Q: What is the starting design, and how does it sit on its target?

A: It is a nanobody against a DUF1934 domain-containing protein from a Clostridiales bacterium. All structures and changes in binding described here are computed, not measured.

Target: MTKNVMISIRGFELGEPGEDITVEAKGDYHYVNGKHYIRYDETTDEPGKVTNNIIKISPNQIEIIKKGVANTTMIFDLDNVTIANYKVPYGQLLLEIDTYLMNIHISDELITVLLNYRLKSNNEVISSNQTEIKVNPDR

Starting nanobody: QVQLQESGGGLVQAGGSLRLSCAASGSSVRNKVVGWYRQAPGKQREFVAISIGSSTIYAGSVKGRFTISRDNAKNTVYLQMNSLEPEDTAVYYCNVLRGFYFYWGQGTQVTVSA

Both chains are numbered sequentially, with no antibody numbering scheme. In CDR1, the binder's Lys32 forms salt bridges with target Glu13 and Glu16. In CDR2, Ile52 rests on target Leu93 and Ile126. CDR3 lays Leu97 against target Tyr86, Phe100 against Ile64, Met74 and Thr131, and Tyr101 against Ile21 and Glu42, while its Arg98 pairs with target Glu13 and Asp20.

Q: What does the first round, L97Q in CDR3, do?

A: It ranks about level with the start, which stays the best design so far. Glutamine lies against target Tyr86 as leucine does, so this contact seems to tolerate a polar side chain, although the pose shifts.

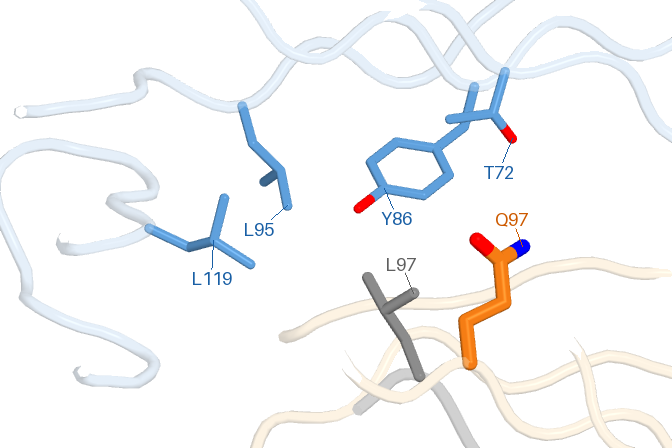
L97Q near target Tyr86 and Leu95, with the old side chain gray, the new one orange and target residues blue. Only one of the repeated predictions is pictured each time, with dashes for its possible hydrogen bonds; some don't hold up in repeat predictions, and the text doesn't count them.

Q: And S55T, in CDR2?

A: This is predicted to bind better and becomes the best design so far. Serine only grazes target Asn122, while threonine also brushes Leu93. The pose shifts, bringing binder Val33 and Ile50 onto Leu93, and binder Ser54 loses its hydrogen bond to target Glu124. The added methyl may favor a closer fit around that hydrophobic leucine.

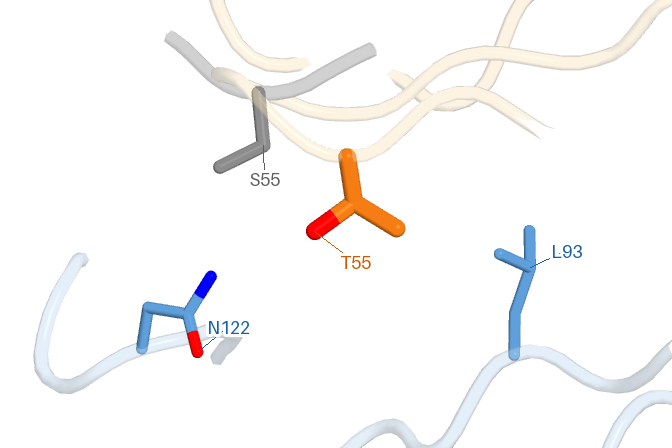
S55T beside target Leu93 and Asn122.

Q: How does Y58M/G99H fare?

A: It ranks far lower and is dropped. In CDR2, methionine gives up tyrosine's faint contact with target Tyr90. In CDR3, glycine hardly touches the target, whereas histidine meets Gly11, Phe12, Ile21 and Asn129 and hydrogen-bonds to Thr131 and the Phe12 backbone. Binder Phe47, however, leaves target Val88 and Pro89. Either edit could be responsible.

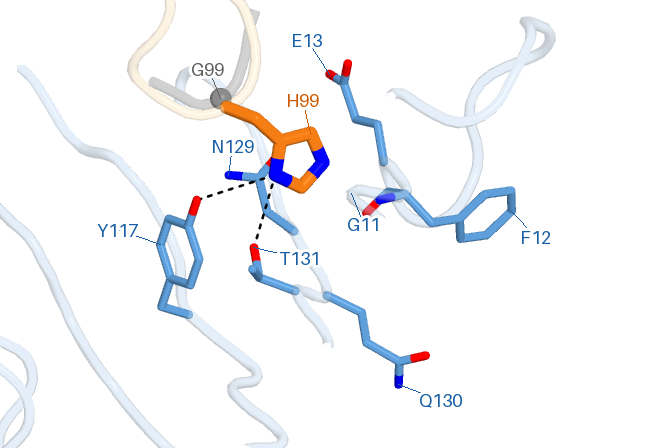
G99H with target Gly11, Phe12, Asn129 and Thr131.

Q: What about G99L?

A: Predicted binding is worse, so glycine stays. Leucine reaches the same four target residues that histidine lies against, but the pose moves, and binder Phe47 again loses target Val88 and Pro89. A bulky side chain here may gain local contacts by displacing the rest of the nanobody.

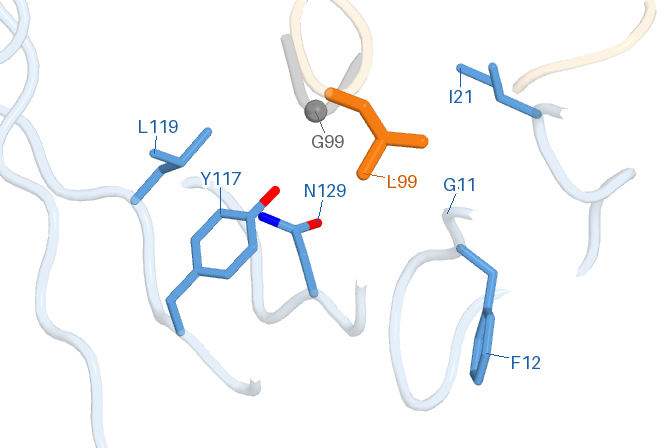
G99L among target Gly11, Phe12, Ile21 and Asn129.

Q: What happens with S27N/L97R?

A: The pair ranks much lower and is set aside. Like serine, asparagine in CDR1 only skims the target. Arginine keeps leucine's contact with target Tyr86 and adds a hydrogen bond to Thr72, while binder Val33 loses target Leu93. A long, charged side chain may sit badly in this largely hydrophobic area, but neither edit is tested alone.

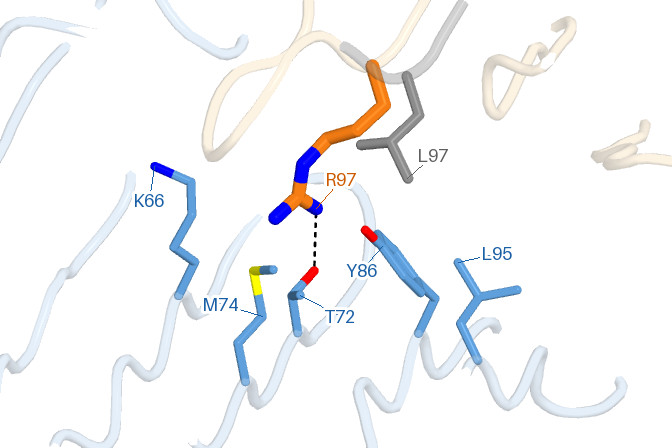
L97R near target Thr72 and Tyr86.

Q: And L97M?

A: It is predicted to bind worse, and leucine is retained. Methionine still touches target Tyr86, but binder Arg98 loses its salt bridge to target Glu13, and binder Phe100 leaves target Lys66. The contacts at position 97 do not explain why methionine costs something when glutamine does not.

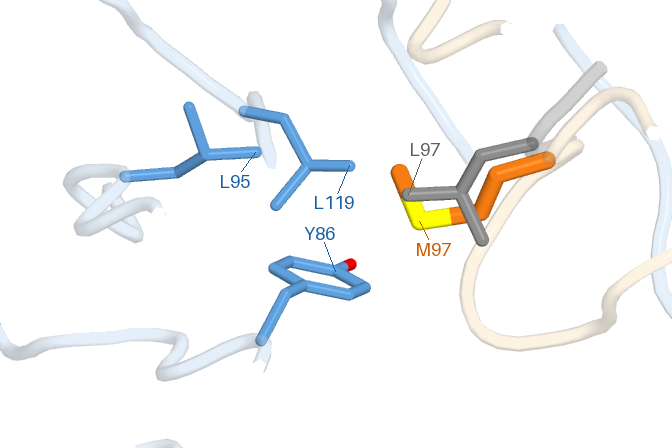
L97M with target Tyr86, Leu95 and Leu119.

Q: Where does S28L/G99D rank?

A: Far below the best design so far, which stands. The backbone of Ser28 in CDR1 hydrogen-bonds to target Glu16, while leucine makes no lasting contact. Aspartate at 99 meets target Ile21, and the pose shifts, taking binder Phe47 and Ile50 off target Val88. Every design replacing Gly99 ranks lower, suggesting a need for glycine's small size or flexibility, though Leu28 may contribute here.

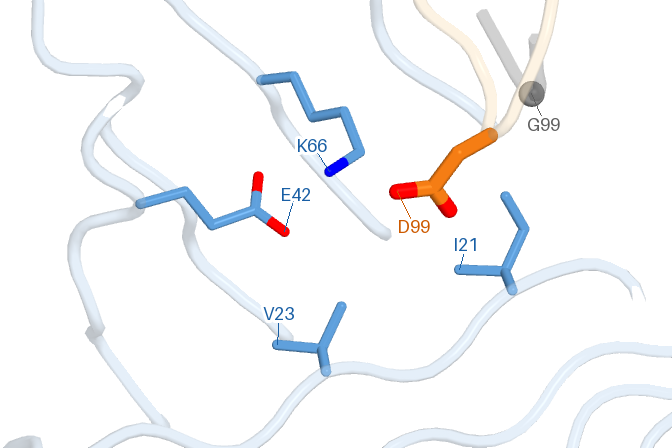
G99D near target Ile21, Val23, Glu42 and Lys66, with the old binder laid onto the new pose.

Q: What comes of S27T/K32N, both in CDR1?

A: The design ranks lower and is not kept. Threonine, like serine, is only loosely in touch with the target. Asparagine trades lysine's salt bridge to target Glu13 for a contact with Ile126. Losing a positive charge beside an acidic patch is a plausible cause, although the two edits are not separated.

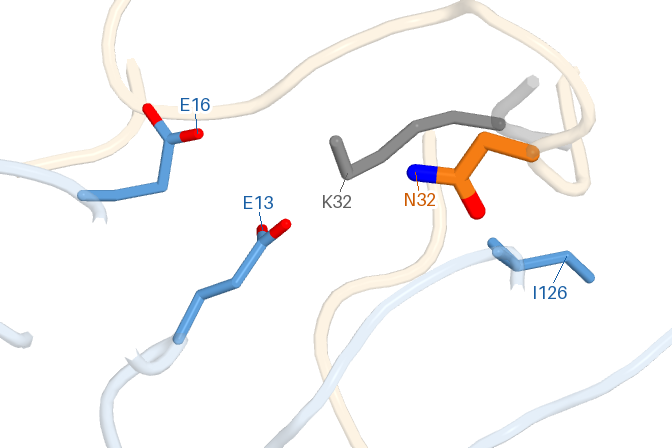
K32N with target Glu13, Glu16 and Ile126.

Q: What does F102P do in CDR3?

A: Predicted binding is essentially unchanged, and the edit is not adopted in this round. Phenylalanine touches target Asp45 and Ala70, with a backbone hydrogen bond to Asp45. Proline has no persistent contact, but binder Arg45 gains a salt bridge to target Asp45, and binder Ile50 reaches target Tyr86, which may compensate.

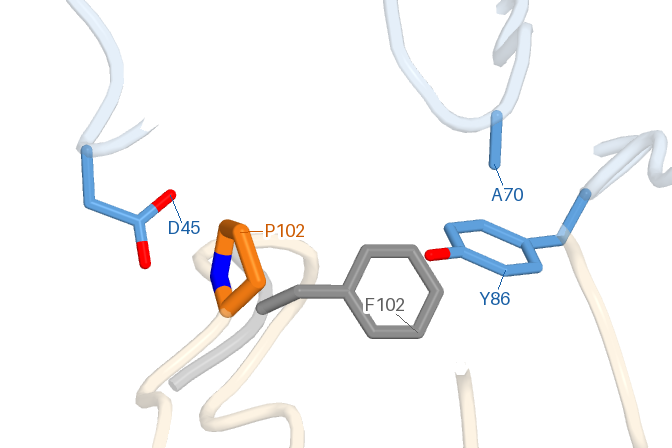
F102P near target Asp45, Ala70 and Tyr86.

Q: How about I57F/F102D?

A: It is predicted to bind much worse and is discarded. Ile57 in CDR2 lies along target Tyr90, Gly91, Gln92 and Leu93, while phenylalanine keeps only the first two. Aspartate loses the contacts at 102, but so does proline without a net cost. That points to a poorly fitting ring at 57, a negative charge near target Asp45, or both.

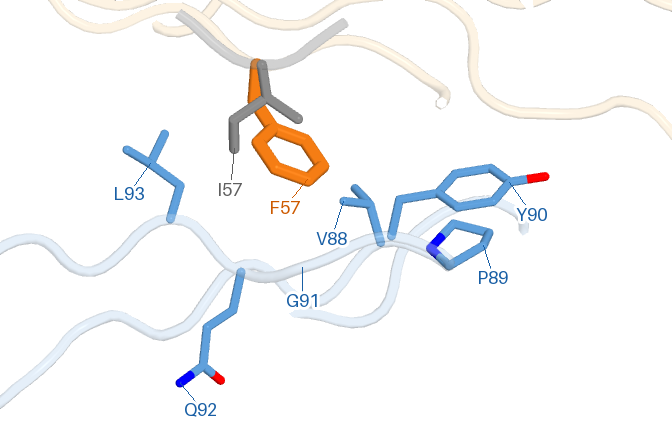
I57F along the target stretch from Val88 to Leu93.

Q: And F100P, in CDR3?

A: The ranking falls sharply, so Phe100 remains. Its ring spans target Ile64, Lys66, Met74 and Thr131, of which proline reaches only Met74. Its binder neighbor Tyr101 also loses a hydrogen bond to target Glu42. Proline probably fills too little of this surface and may distort the loop.

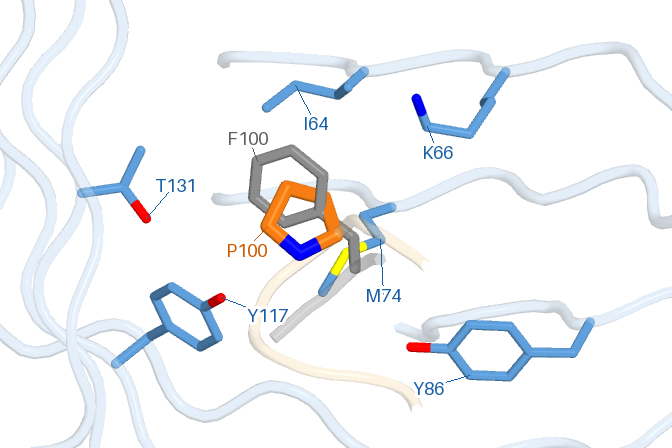
F100P with target Ile64, Lys66, Met74 and Thr131.

Q: What is the result of Y101R?

A: Arginine ranks far lower and is not carried forward. Tyrosine covers target Ile21, Val23, Glu42 and Asp45 and hydrogen-bonds to Glu42, whereas arginine just grazes Val23 and Glu42. Despite the nearby acids, it forms no salt bridge. The site appears to favor a ring that covers hydrophobic residues.

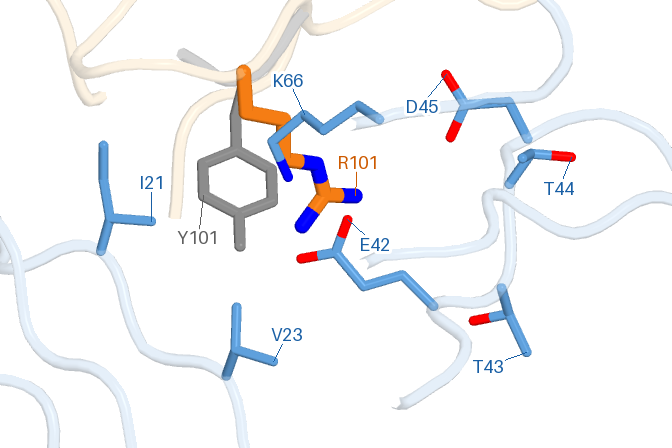
Y101R near target Ile21, Val23, Glu42 and Asp45.

Q: How does I52L/F102P compare?

A: It ranks higher, and both edits enter the best design so far. Leucine in CDR2 keeps isoleucine's contacts with target Leu93 and Ile126 and exchanges Ser121 for the hydrophobic Leu95. Proline again makes no steady contact, and binder Tyr101 loses its hydrogen bond to target Glu42. Since F102P alone is neutral, the gain probably comes from leucine's fit, perhaps in concert with proline.

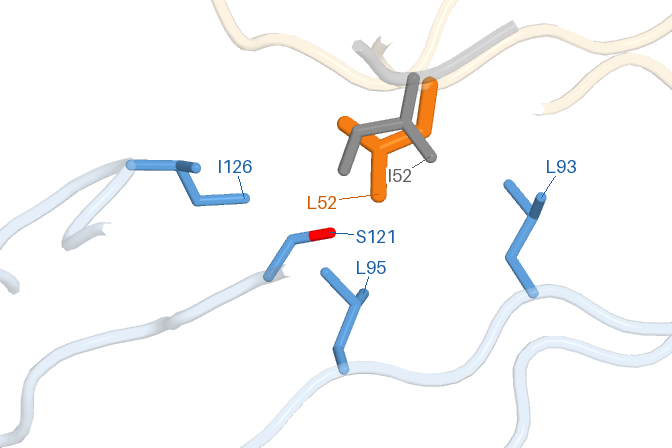
I52L among target Leu93, Leu95, Ser121 and Ile126.

Q: What does K32P do?

A: Binding is predicted to be far worse, and lysine stays. Its salt bridges to target Glu13 and Glu16 give way to a glancing contact with Glu13, and the pose shifts. Together with the asparagine design, this suggests that the charge matters, though proline may also reshape CDR1.

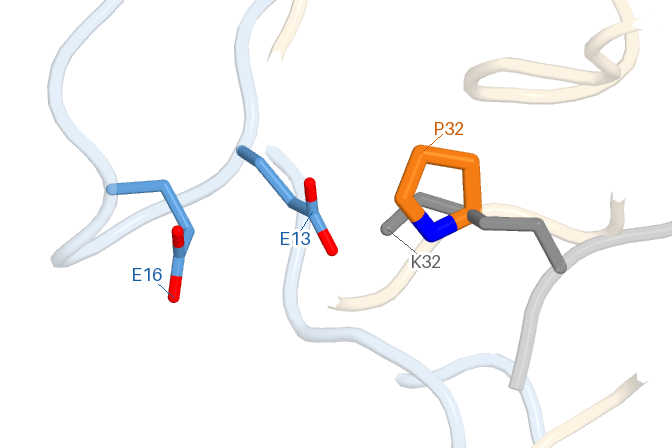
K32P beside target Glu13 and Glu16.

Q: And R98H/F100I?

A: This pair ranks much lower and is left behind. Histidine keeps arginine's contact with target Ile21 but loses the salt bridge to Glu13 and a hydrogen bond to the Glu19 backbone. Phe100, which now lies against target Thr72, Met74, Ala84, Tyr86, Leu95 and Leu119, becomes an isoleucine touching only Ile64 and Met74. Both losses could matter.

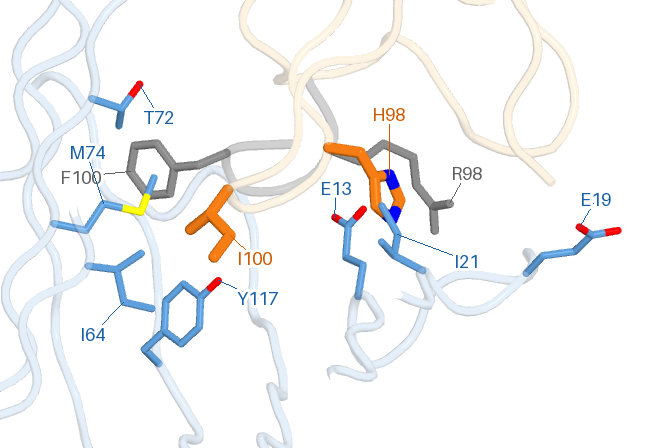
R98H/F100I with target Glu13, Glu19, Ile21, Ile64 and Met74.

Q: What about S27A/A59Q?

A: The ranking hardly moves, and the best design so far is unchanged. Alanine at 27 gives up only a light touch on target Glu16, and glutamine at 59 in CDR2 rests on target Tyr90 as alanine does. Little changes at the interface, which fits the outcome.

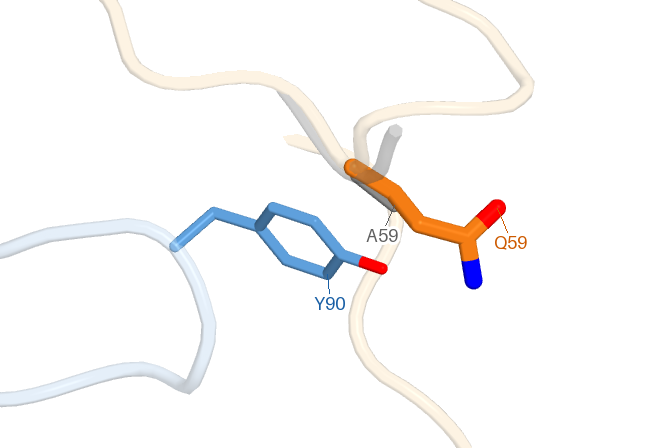
A59Q beside target Tyr90.

Q: How does L97M/R98K come out?

A: It is predicted to bind worse, so neither edit is kept. Methionine still meets target Tyr86. Lysine preserves arginine's contacts with target Glu19 and Ile21 but not the salt bridge to Glu13, and binder Lys32 loses target Glu16. L97M alone ranks lower on an earlier design, so lysine's share is uncertain.

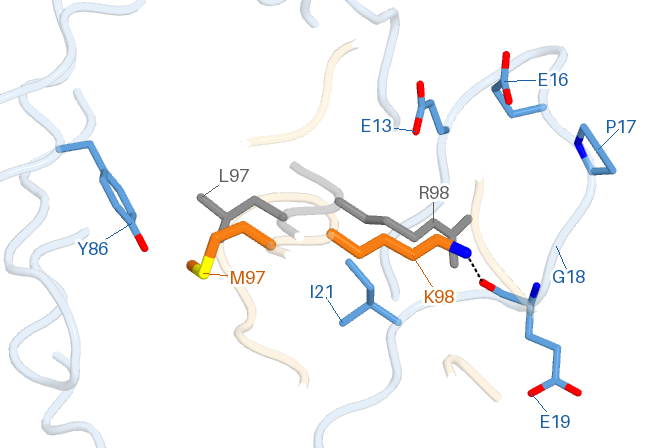
L97M/R98K with target Glu13, Glu19, Ile21 and Tyr86.

Q: And V33I/G53R?

A: It ranks higher and becomes the best design so far. Isoleucine in CDR1 keeps valine's contact with target Leu93 and also reaches Tyr86. In CDR2, where glycine has no stable contact, arginine forms a salt bridge with target Glu124 and lies against Ile126. Added hydrophobic contact and charge pairing could both help, and neither is tested alone.

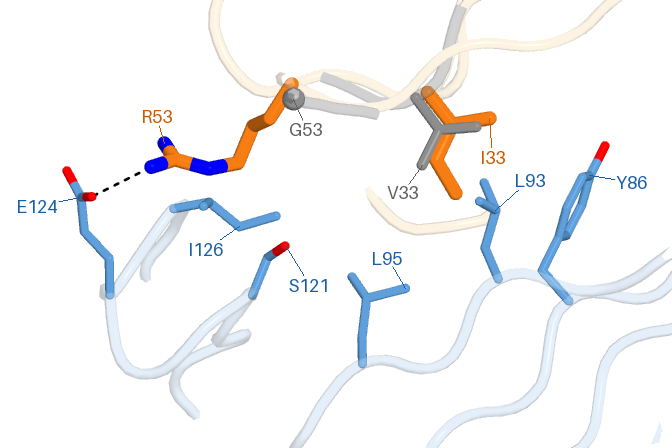
V33I/G53R with target Tyr86, Leu93, Glu124 and Ile126.

Q: Which design is best overall?

A: The one carrying V33I/I52L/G53R/S55T/F102P. It is predicted to bind far better than the start, and its interface is modelled with confidence.

Final nanobody: QVQLQESGGGLVQAGGSLRLSCAASGSSVRNKIVGWYRQAPGKQREFVAISLRSTTIYAGSVKGRFTISRDNAKNTVYLQMNSLEPEDTAVYYCNVLRGFYPYWGQGTQVTVSA

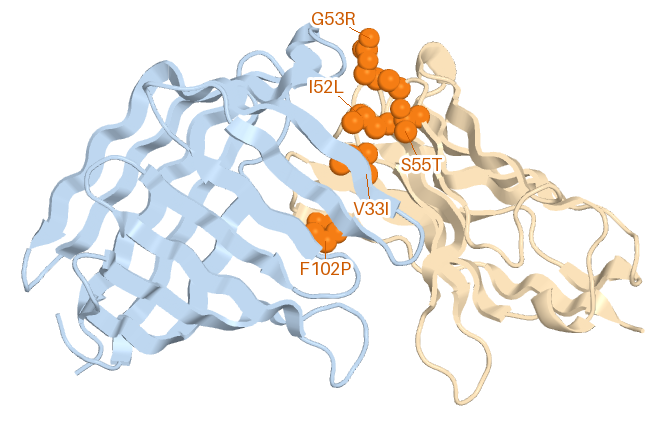
The final complex, with the target pale blue, the binder pale orange and side chains that differ from the start as orange spheres.

Q: What does this target want from a binder?

A: The predictions favor close hydrophobic cover of target Tyr86, Val88, Leu93, Leu95 and Ile126, supplied by binder Ile33, Ile50, Leu52, Ile57 and Leu97, with Thr55 alongside. They also favor two aromatic rings in CDR3: Phe100 against target Met74 and its neighbors, and Tyr101 over target Ile21 and Val23. Positive side chains suit places where they reach an acid, as binder Lys32 and Arg98 do at target Glu13. Binder Arg53 does the same at target Glu124, though its benefit is not isolated.

Binder positions 27, 59 and 102 tolerate at least some change. The predictions argue against replacing Gly99, removing the charge at 32, giving up either ring, or putting methionine at 97. Extra contacts or a positive charge are not enough in themselves, and the favored designs add local fit while keeping these anchors in place.